The target was the flagellar protein FliS from Dongia.

Target sequence: MKHNSGAASRAYRSAHAGSNILDVVISIYEAVIVDLLKARDARSAGCLDQELVCLQRASQRLLGLRGALDSRIEAPLIGSLARFYLTASFQILAIARRKEPLKAAERLIGQMRSMRDAWRDVAGRISAQMQGSTFDSGVVTAVPKDLNVLL

Starting binder: MKEETKKILKKFADALEKGDYEEMVKIVESLDPEQAWAYQYIQAVYFIRGYLSESKNEELKKELRKILVNVLRSA

This is the structural model for those sequences.
């Protein structure tokens, strides 16, 4: 695997060295939203090659989240959750081919914002309860390498 | 968050507390795609439990499960 030593990637790894898995997932959703906004703006400006690049990148981030769900001990439940990410990734790739691509993009942007907001809410509630208990949260600070590469 | 979603999360919390894996799967498989909040709460539980499945610290696992059940019930 190519060692990603670019300044943006290195800065990301530094900023997230102490982050928990929940914070990384929020950041991935935020990156998907940014890519979708860029794709929408590129379409409006007539830059269809840039639109495609942004849609492909957004889709790849969601496929990566699907992959991060694998190899855990609760495999049957993982399958149901993984299907959601796969479906969303295909919907993103299809945006450019819809009758109304800008409306399709806005719908998916709204959907991703809702997912990000829900994840942020649950992460905040978990963090609050960890702060009020004897629980040492250090066990959840490690972030899988596969998730870091998606940013 | 809708009241229907809160009821789903409470049912999932009960199943998680009992270790009733079959019920947990059933609940997830019945989710409406528009129930993003239920999906995300349940995914957070999975990511955290996945990390802990390899831990040897059984007391830590018990404490985390209690926290996750409480978060689901109080949503």
């Amino acid at each position: 695997m190519k060692h990603n030593s670019g300044a943006a990637s290195r800065a990301y790894r530094s900023a997230h060295a102490g982050s928990n898995i929940l914070d990384v997932v929020i950041s991935i959703y935020e990156a998907v939203i940014v890519d979708l906004l860029k794709a929408r703006d590129a379409r409006s400006a007539g830059c269809l090659d840039q639109e495609l690049v942004c849609l492909q990148r957004a889709s790849q981030r969601l496929l990566g989240l699907r992959g991060a769900l694998d190899s855990r001990i609760e495999a049957p439940l993982i399958g149901s959750l993984a299907r959601f990410y796969l479906t969303a990734s295909f919907q993103i790739l299809a945006i450019a081919r819809r009758k109304e691509p800008l409306k399709a993009a806005e719908r998916l942007i709204g959907q991703m914002r809702s997912m990000r907001d829900a994840w942020r809410d649950v992460a905040g509630r978990i963090s609050a309860q960890m702060q009020g208990s004897t629980f040492d949260s250090g066990v959840v600070t490690a972030v899988p390498k596969d998730l870091n590469v998606l940013l | 968050m809708k009241e229907e979603t809160k009821k789903i999360l409470k049912k999932f919390a009960d199943a998680l507390e009992k270790g009733d894996y079959e019920e947990m799967v059933k609940i997830v498989e019945s989710l409406d795609p528009e129930q993003a909040w239920a999906y995300q709460y349940i995914q957070a539980v999975y990511f955290i439990r996945g990390y802990l499945s390899e831990s040897k610290n059984e007391e830590l696992k018990k404490e985390l499960r209690k926290i996750l059940v409480n978060v689901l019930r109080s949503a």

All structures and binding outcomes here were predictions from modelled interfaces, not measurements.

## Mutant 1: A44L and I67N

In helix 3 of the starting binder, the current lead, A44 sat against target W119 and V122. In helix 4, I67 touched target Q129, M130 and F135. With A44L and I67N, predicted binding fell far below the lead's. No reliable complex emerged. Leucine may have crowded a tight site, or asparagine may have weakened nonpolar packing.

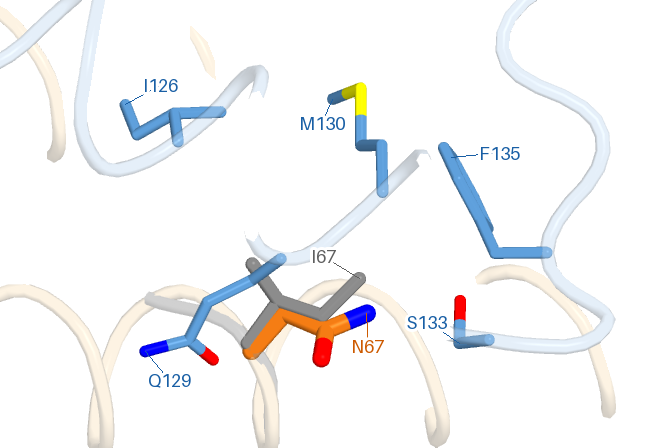
I67N overlaid on the earlier pose near target Q129, M130 and F135, with the old side chain gray, the new one orange and target residues blue. Here and below, any dashes link polar atoms that lie close in one sampled model; some don't hold up in repeat predictions, and the text doesn't count them.

## Mutant 2: L64K

L64, in helix 4, rested on target F135. With L64K, the binder's predicted affinity rose, and this mutant became the current lead. The lysine lay against target V139 and V140. Its long hydrocarbon stem plausibly provided packing while its charged tip stayed in water.

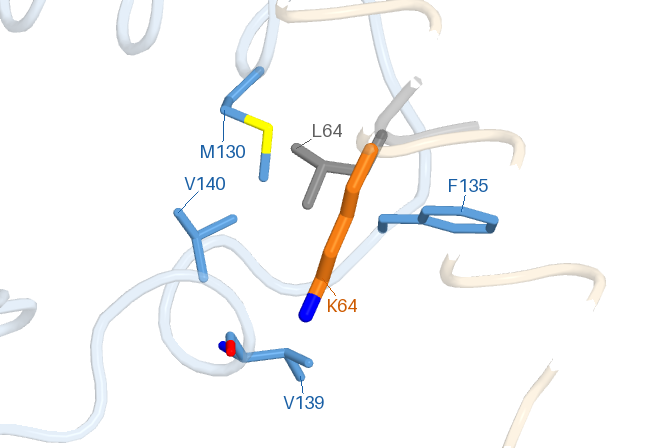
L64K with target F135, V139 and V140.

## Mutant 3: Y41F and Y51F

Both tyrosines belonged to helix 3. Y41 hydrogen-bonded to target D121 and R125, while Y51 bonded to target R72 and touched I21, P144 and L147. The double mutant's predicted affinity was far lower than the current lead's. F41 touched target V122 and R125, and F51 kept only P144. Removing the hydroxyls eliminated those hydrogen bonds, a likely cost that could not be apportioned between the sites.

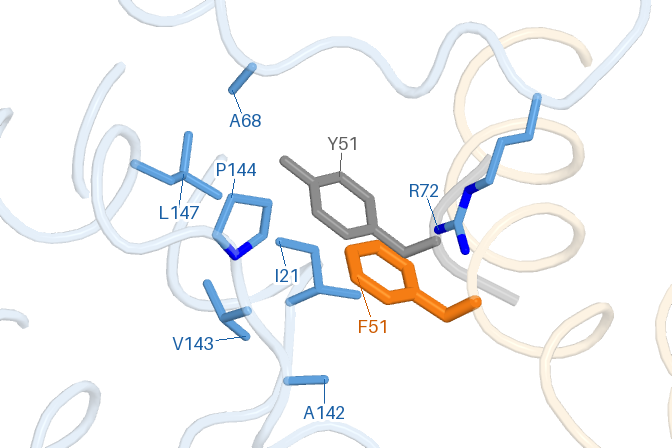
Y51F with target I21, R72, P144 and L147.

## Mutant 4: Q35N and W37Y

Q35, in a loop, had no lasting contact, while W37 in helix 3 lay on target D117 and A118. Q35N and W37Y moved predicted binding up, and both entered the current lead. N35 remained uninvolved, but Y37 kept the packing and added a hydrogen bond to target D121. A hydroxyl suited that acidic patch, although neither mutation was tested alone.

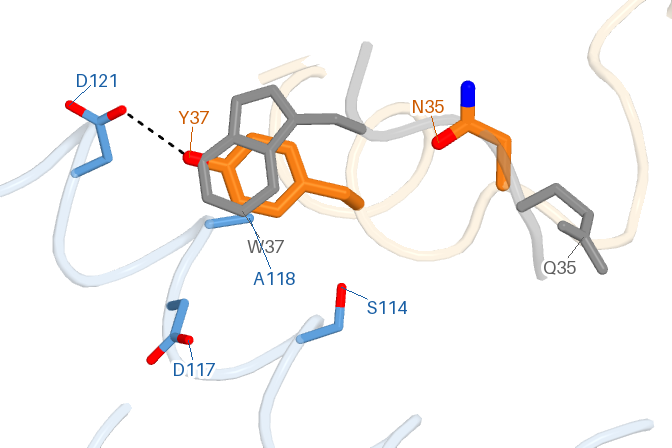
W37Y and Q35N with target D117, A118 and D121.

## Mutant 5: Y41M

Y41 contacted target A118, D121 and V122 and hydrogen-bonded to R125. With Y41M, predicted affinity fell sharply. Methionine kept only target V122. This site seemed to need a ring for broad packing, a hydroxyl to reach the arginine, or both.

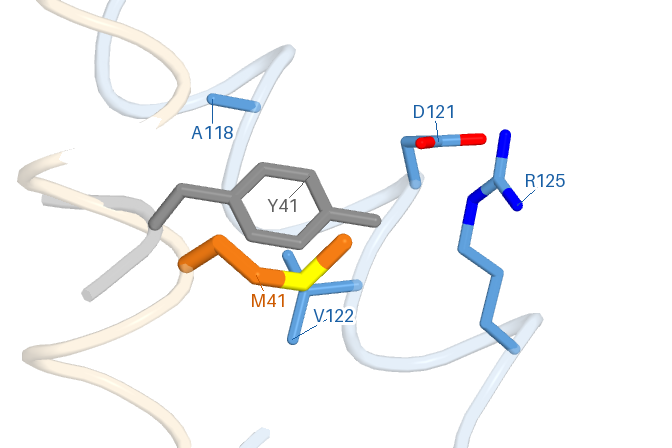
Y41M with target A118, D121, V122 and R125.

## Mutant 6: V28Y and K64L

V28, in helix 2, touched target S80 and L81, and K64 now lay on target F135. The mutant's modelled affinity was much lower than the current lead's. Y28 had the same partners as valine, while L64 made no persistent contact. Undoing the helpful L64K probably contributed, and the bulky tyrosine may have fitted poorly too.

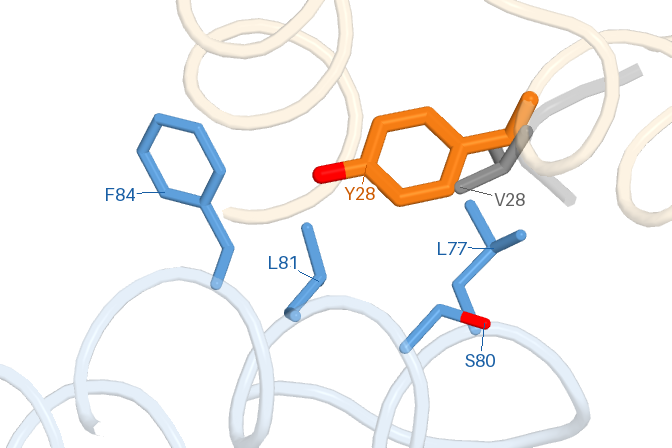
V28Y with target S80 and L81.

## Mutant 7: Y41M and Y46A

Y41 held its bond to target R125, and Y46, also in helix 3, covered target I73 and L77. Together, Y41M and Y46A brought predicted binding down relative to the current lead. M41 touched target A118 and V122 without the bond, and A46 kept only I73. The drop was smaller than with Y41M alone, perhaps helped by a new salt bridge between binder E54 and target R72.

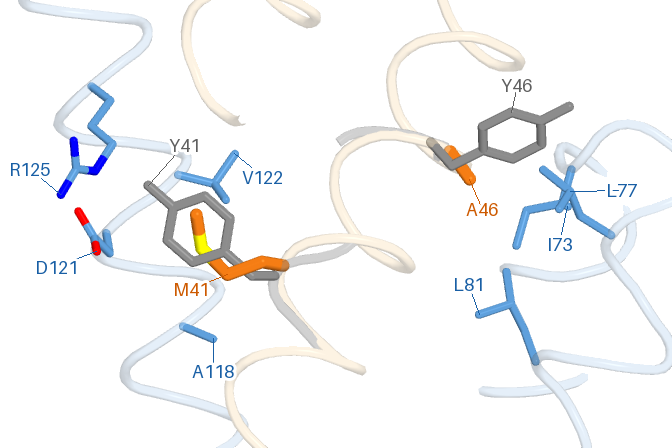
Y41M and Y46A with target I73, L77, V122 and R125.

## Mutant 8: L60A

L60, in helix 4, leaned on target F135. With L60A, predicted affinity stayed about where it was, and the lead was kept. Alanine lost that contact, while binder K64 gained a hydrogen bond to the target's D136 backbone. The leucine's packing was apparently minor or easily replaced.

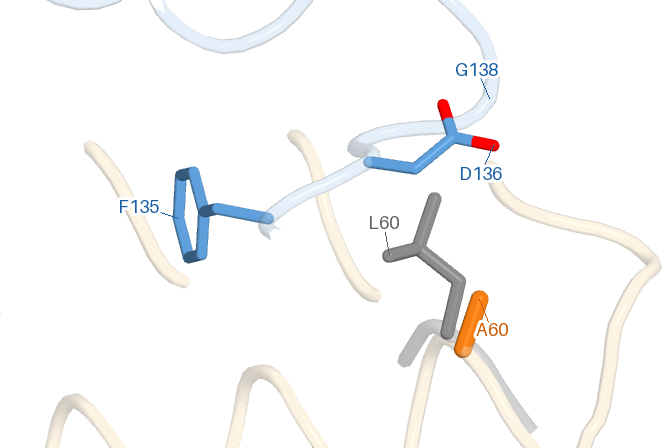
L60A with target F135 and D136.

## Mutant 9: Y21L

Binder Y21, in helix 2, hydrogen-bonded to target E74 and touched P76. The Y21L mutant's computed affinity seemed much the same as the current lead's, so it was not adopted. Leucine gave up the bond but touched both target P76 and L77, possibly an even trade.

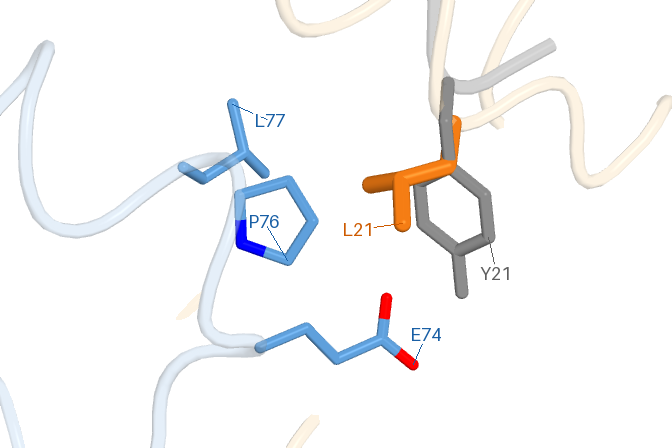
Y21L with target E74, P76 and L77.

## Mutant 10: Y21Q

Y21Q placed a polar amide where the tyrosine met target E74 and P76. Predicted binding was essentially flat, and the lead stood. Glutamine touched only target P76. Since polar and nonpolar replacements were both tolerated, neither the ring nor its hydrogen bond appeared essential.

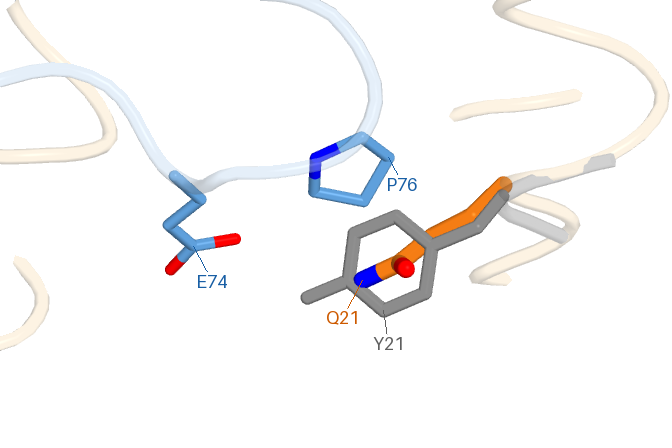
Y21Q with target E74 and P76.

## Mutant 11: Q40I and E63V

Q40, in helix 3, hydrogen-bonded to target Y29, Y85 and W119, and E63 in helix 4 touched target F135. With Q40I and E63V, predicted affinity fell. V63 kept its contact, while I40 nestled among target F84, Y85, M115, A118 and W119 without hydrogen bonds. Leaving the pocket's polar groups unpartnered was the likelier cause, though Q40I was not isolated.

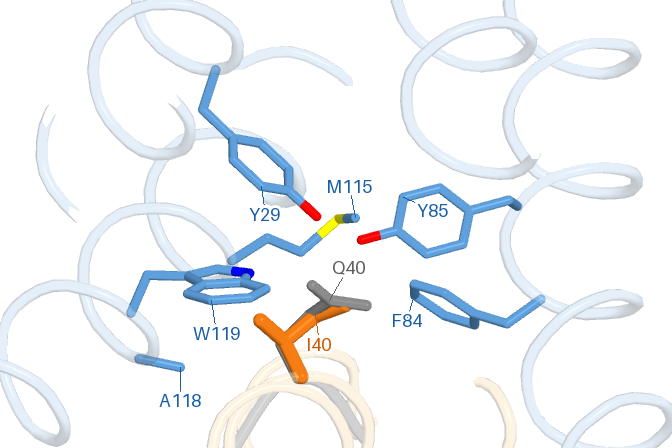
Q40I with target Y29, Y85, M115 and W119.

## Mutant 12: I67V

I67 lay against target Q129 and F135. The I67V mutant's predicted affinity was about equal to that of the current lead, which was retained. Valine touched target Q129 and M130, suggesting that a slightly smaller nonpolar side chain could serve here as well.

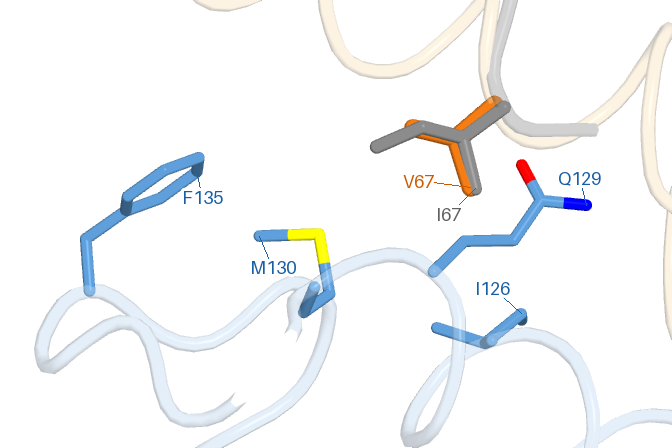
I67V with target Q129, M130 and F135.

## Mutant 13: A36V and Q43G

In helix 3, A36 touched target F84, and Q43 reached target L69, L81, Y85 and W119. A36V and Q43G raised predicted binding, and the pair joined the current lead. V36 extended to target Q111 and M115 while keeping F84, and G43 only grazed L81. Valine may have filled spare room, or removing glutamine may have relieved crowding; their contributions were not separated.

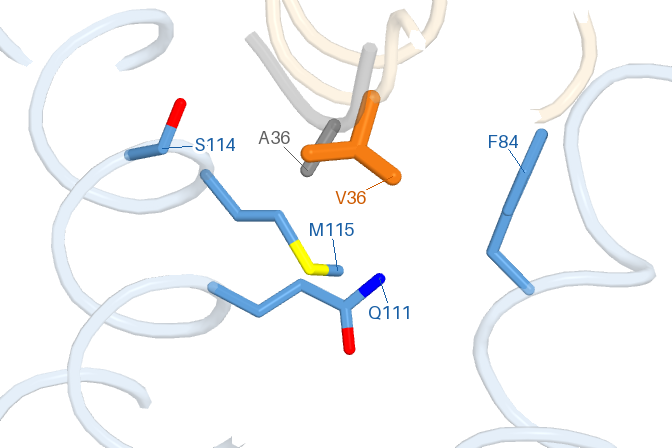
A36V with target F84, Q111 and M115.

## Mutant 14: Y41M

In the updated lead, Y41 touched target V122 and still bonded to R125. With Y41M, modelled affinity again fell steeply. Methionine contacted target A118 and V122, so it did not lack packing partners, which pointed to the missing hydrogen bond as an important loss.

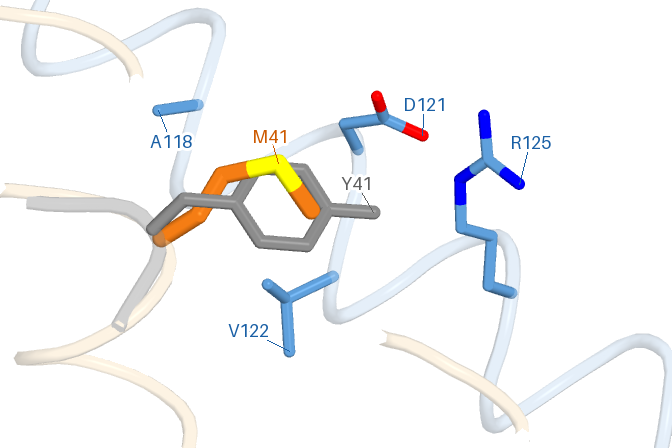
Y41M with target A118, V122 and R125.

## Mutant 15: E29D and Y46F

Binder E29, in helix 2, brushed target S80, while Y46 bonded to target E74 and touched L77. The mutant's expected affinity was about the same as the current lead's, and neither mutation was kept. D29 remained marginal, and F46 lost the bond but covered target I73 and L77. This hydroxyl seemed dispensable.

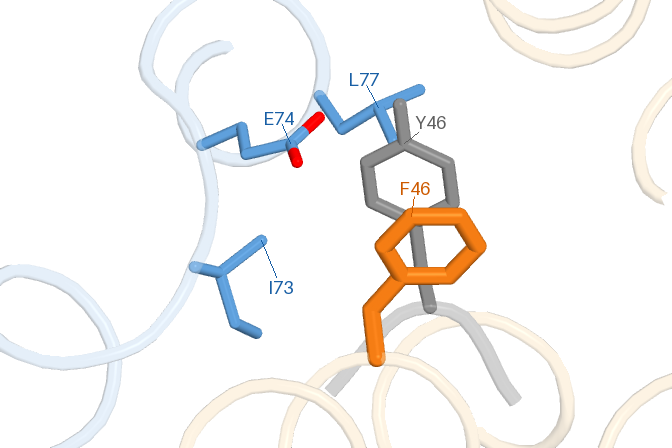
Y46F with target I73, E74 and L77.

## Mutant 16: Y39F and L68V

Y39, in helix 3, lay on target R83 and F84, and L68 in helix 4 just reached target I126. Y39F and L68V sent predicted binding down against the current lead. F39 touched target S80, L81 and F84, while V68 stayed marginal. Binder N70 and V71 lost packing on target Q129 and V122, but the contacts offered no clear explanation.

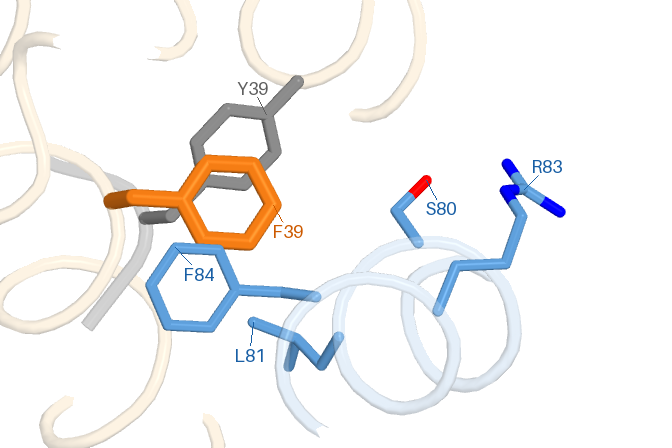
Y39F with target S80, L81, R83 and F84.

## Mutant 17: Y41Q and A44K

Y41 bonded to target R125, and A44 sat against target W119 and V122. With Y41Q and A44K, predicted affinity dropped drastically, and the complex could not be modelled with confidence. Glutamine may have been too short to replace tyrosine, and lysine probably forced bulk and charge into a snug nonpolar site.

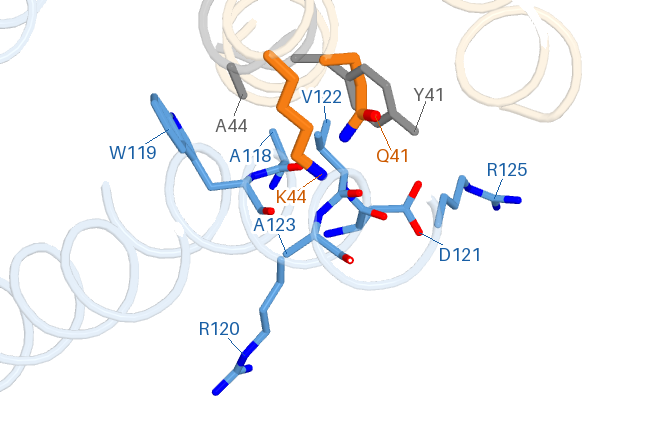
Y41Q and A44K overlaid on the earlier pose near target W119, V122 and R125.

## Mutant 18: Y21I and A44L

Y21 now bonded to the target's A75 backbone and touched P76, while A44 faced target W119 and V122. The mutant's predicted affinity was far below the current lead's. Binder I21 scarcely reached target E74, L44 kept only W119, and binder Q40 lost its hold on that tryptophan. Given the earlier tolerance at position 21, crowding by L44 was the stronger suspect.

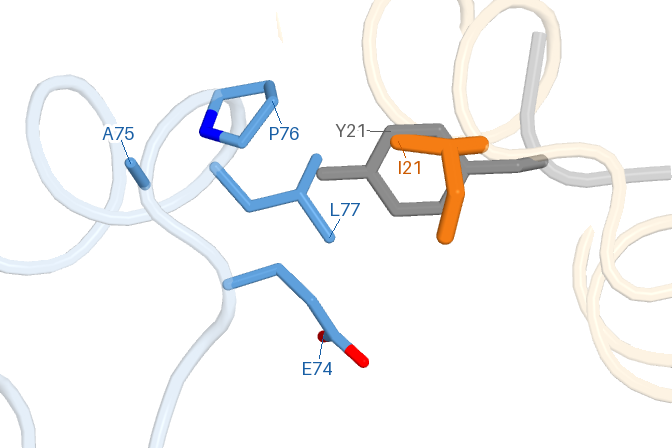
Y21I with target E74, A75 and P76.

## Mutant 19: Y39G

Y39 rested on target R83 and F84. Y39G left predicted binding roughly level, and the lead was unchanged. Glycine only skimmed target L81 and F84, but binder L31 gained contact with F84 and binder E34 formed a salt bridge with target R107. These may have compensated for the missing ring.

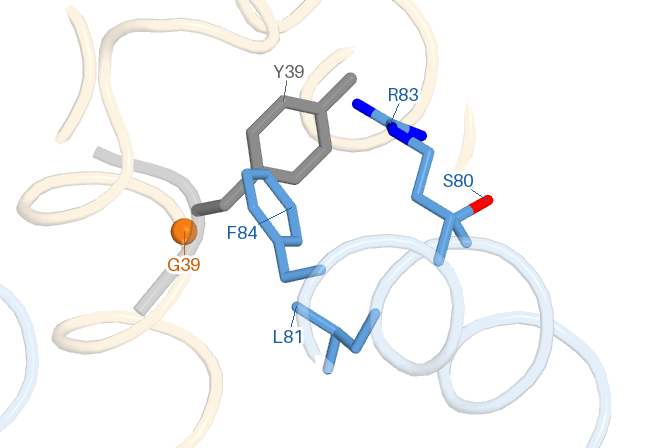
Y39G with target L81, R83 and F84.

## What FliS wanted from a binder

The best design was mutant 13, carrying Q35N, A36V, W37Y, Q43G and L64K. Its interface was confidently modelled, and its predicted binding was far better than the starting binder's.

Final binder: MKEETKKILKKFADALEKGDYEEMVKIVESLDPENVYAYQYIGAVYFIRGYLSESKNEELKKEKRKILVNVLRSA

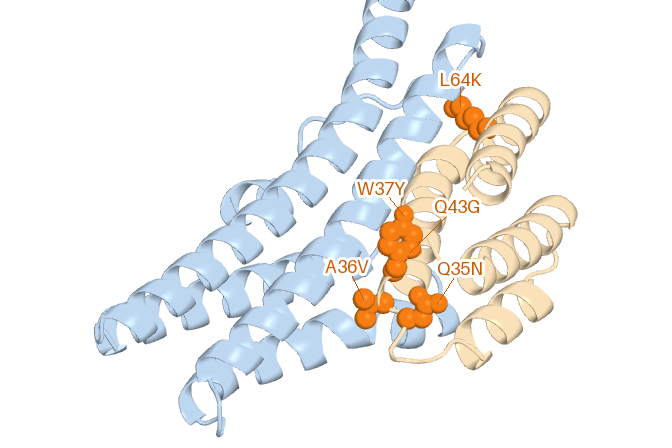
The final complex, with the target pale blue, the binder pale orange and side chains differing from the start as orange spheres.

The predictions favored an interface built around binder helix 3. The clearest preference was for tyrosine at 41, bonding to target R125. They also pointed to glutamine at 40, pairing with target Y29, Y85 and W119, and a small alanine at 44 against W119 and V122, though these were only changed alongside other positions. Binder F47, I48, R49 and Y51 supplied further contacts, with Y51 bonding to target R72, but their individual importance was untested.

Around that core, the models favored lysine over leucine at 64, tyrosine at 37 together with N35, and valine at 36 together with glycine at 43. Binder positions 21, 39, 46, 60 and 67 each accepted at least one replacement with little predicted change. The changes to avoid, on these predictions, were replacing Y41, enlarging A44 and making Q40 nonpolar.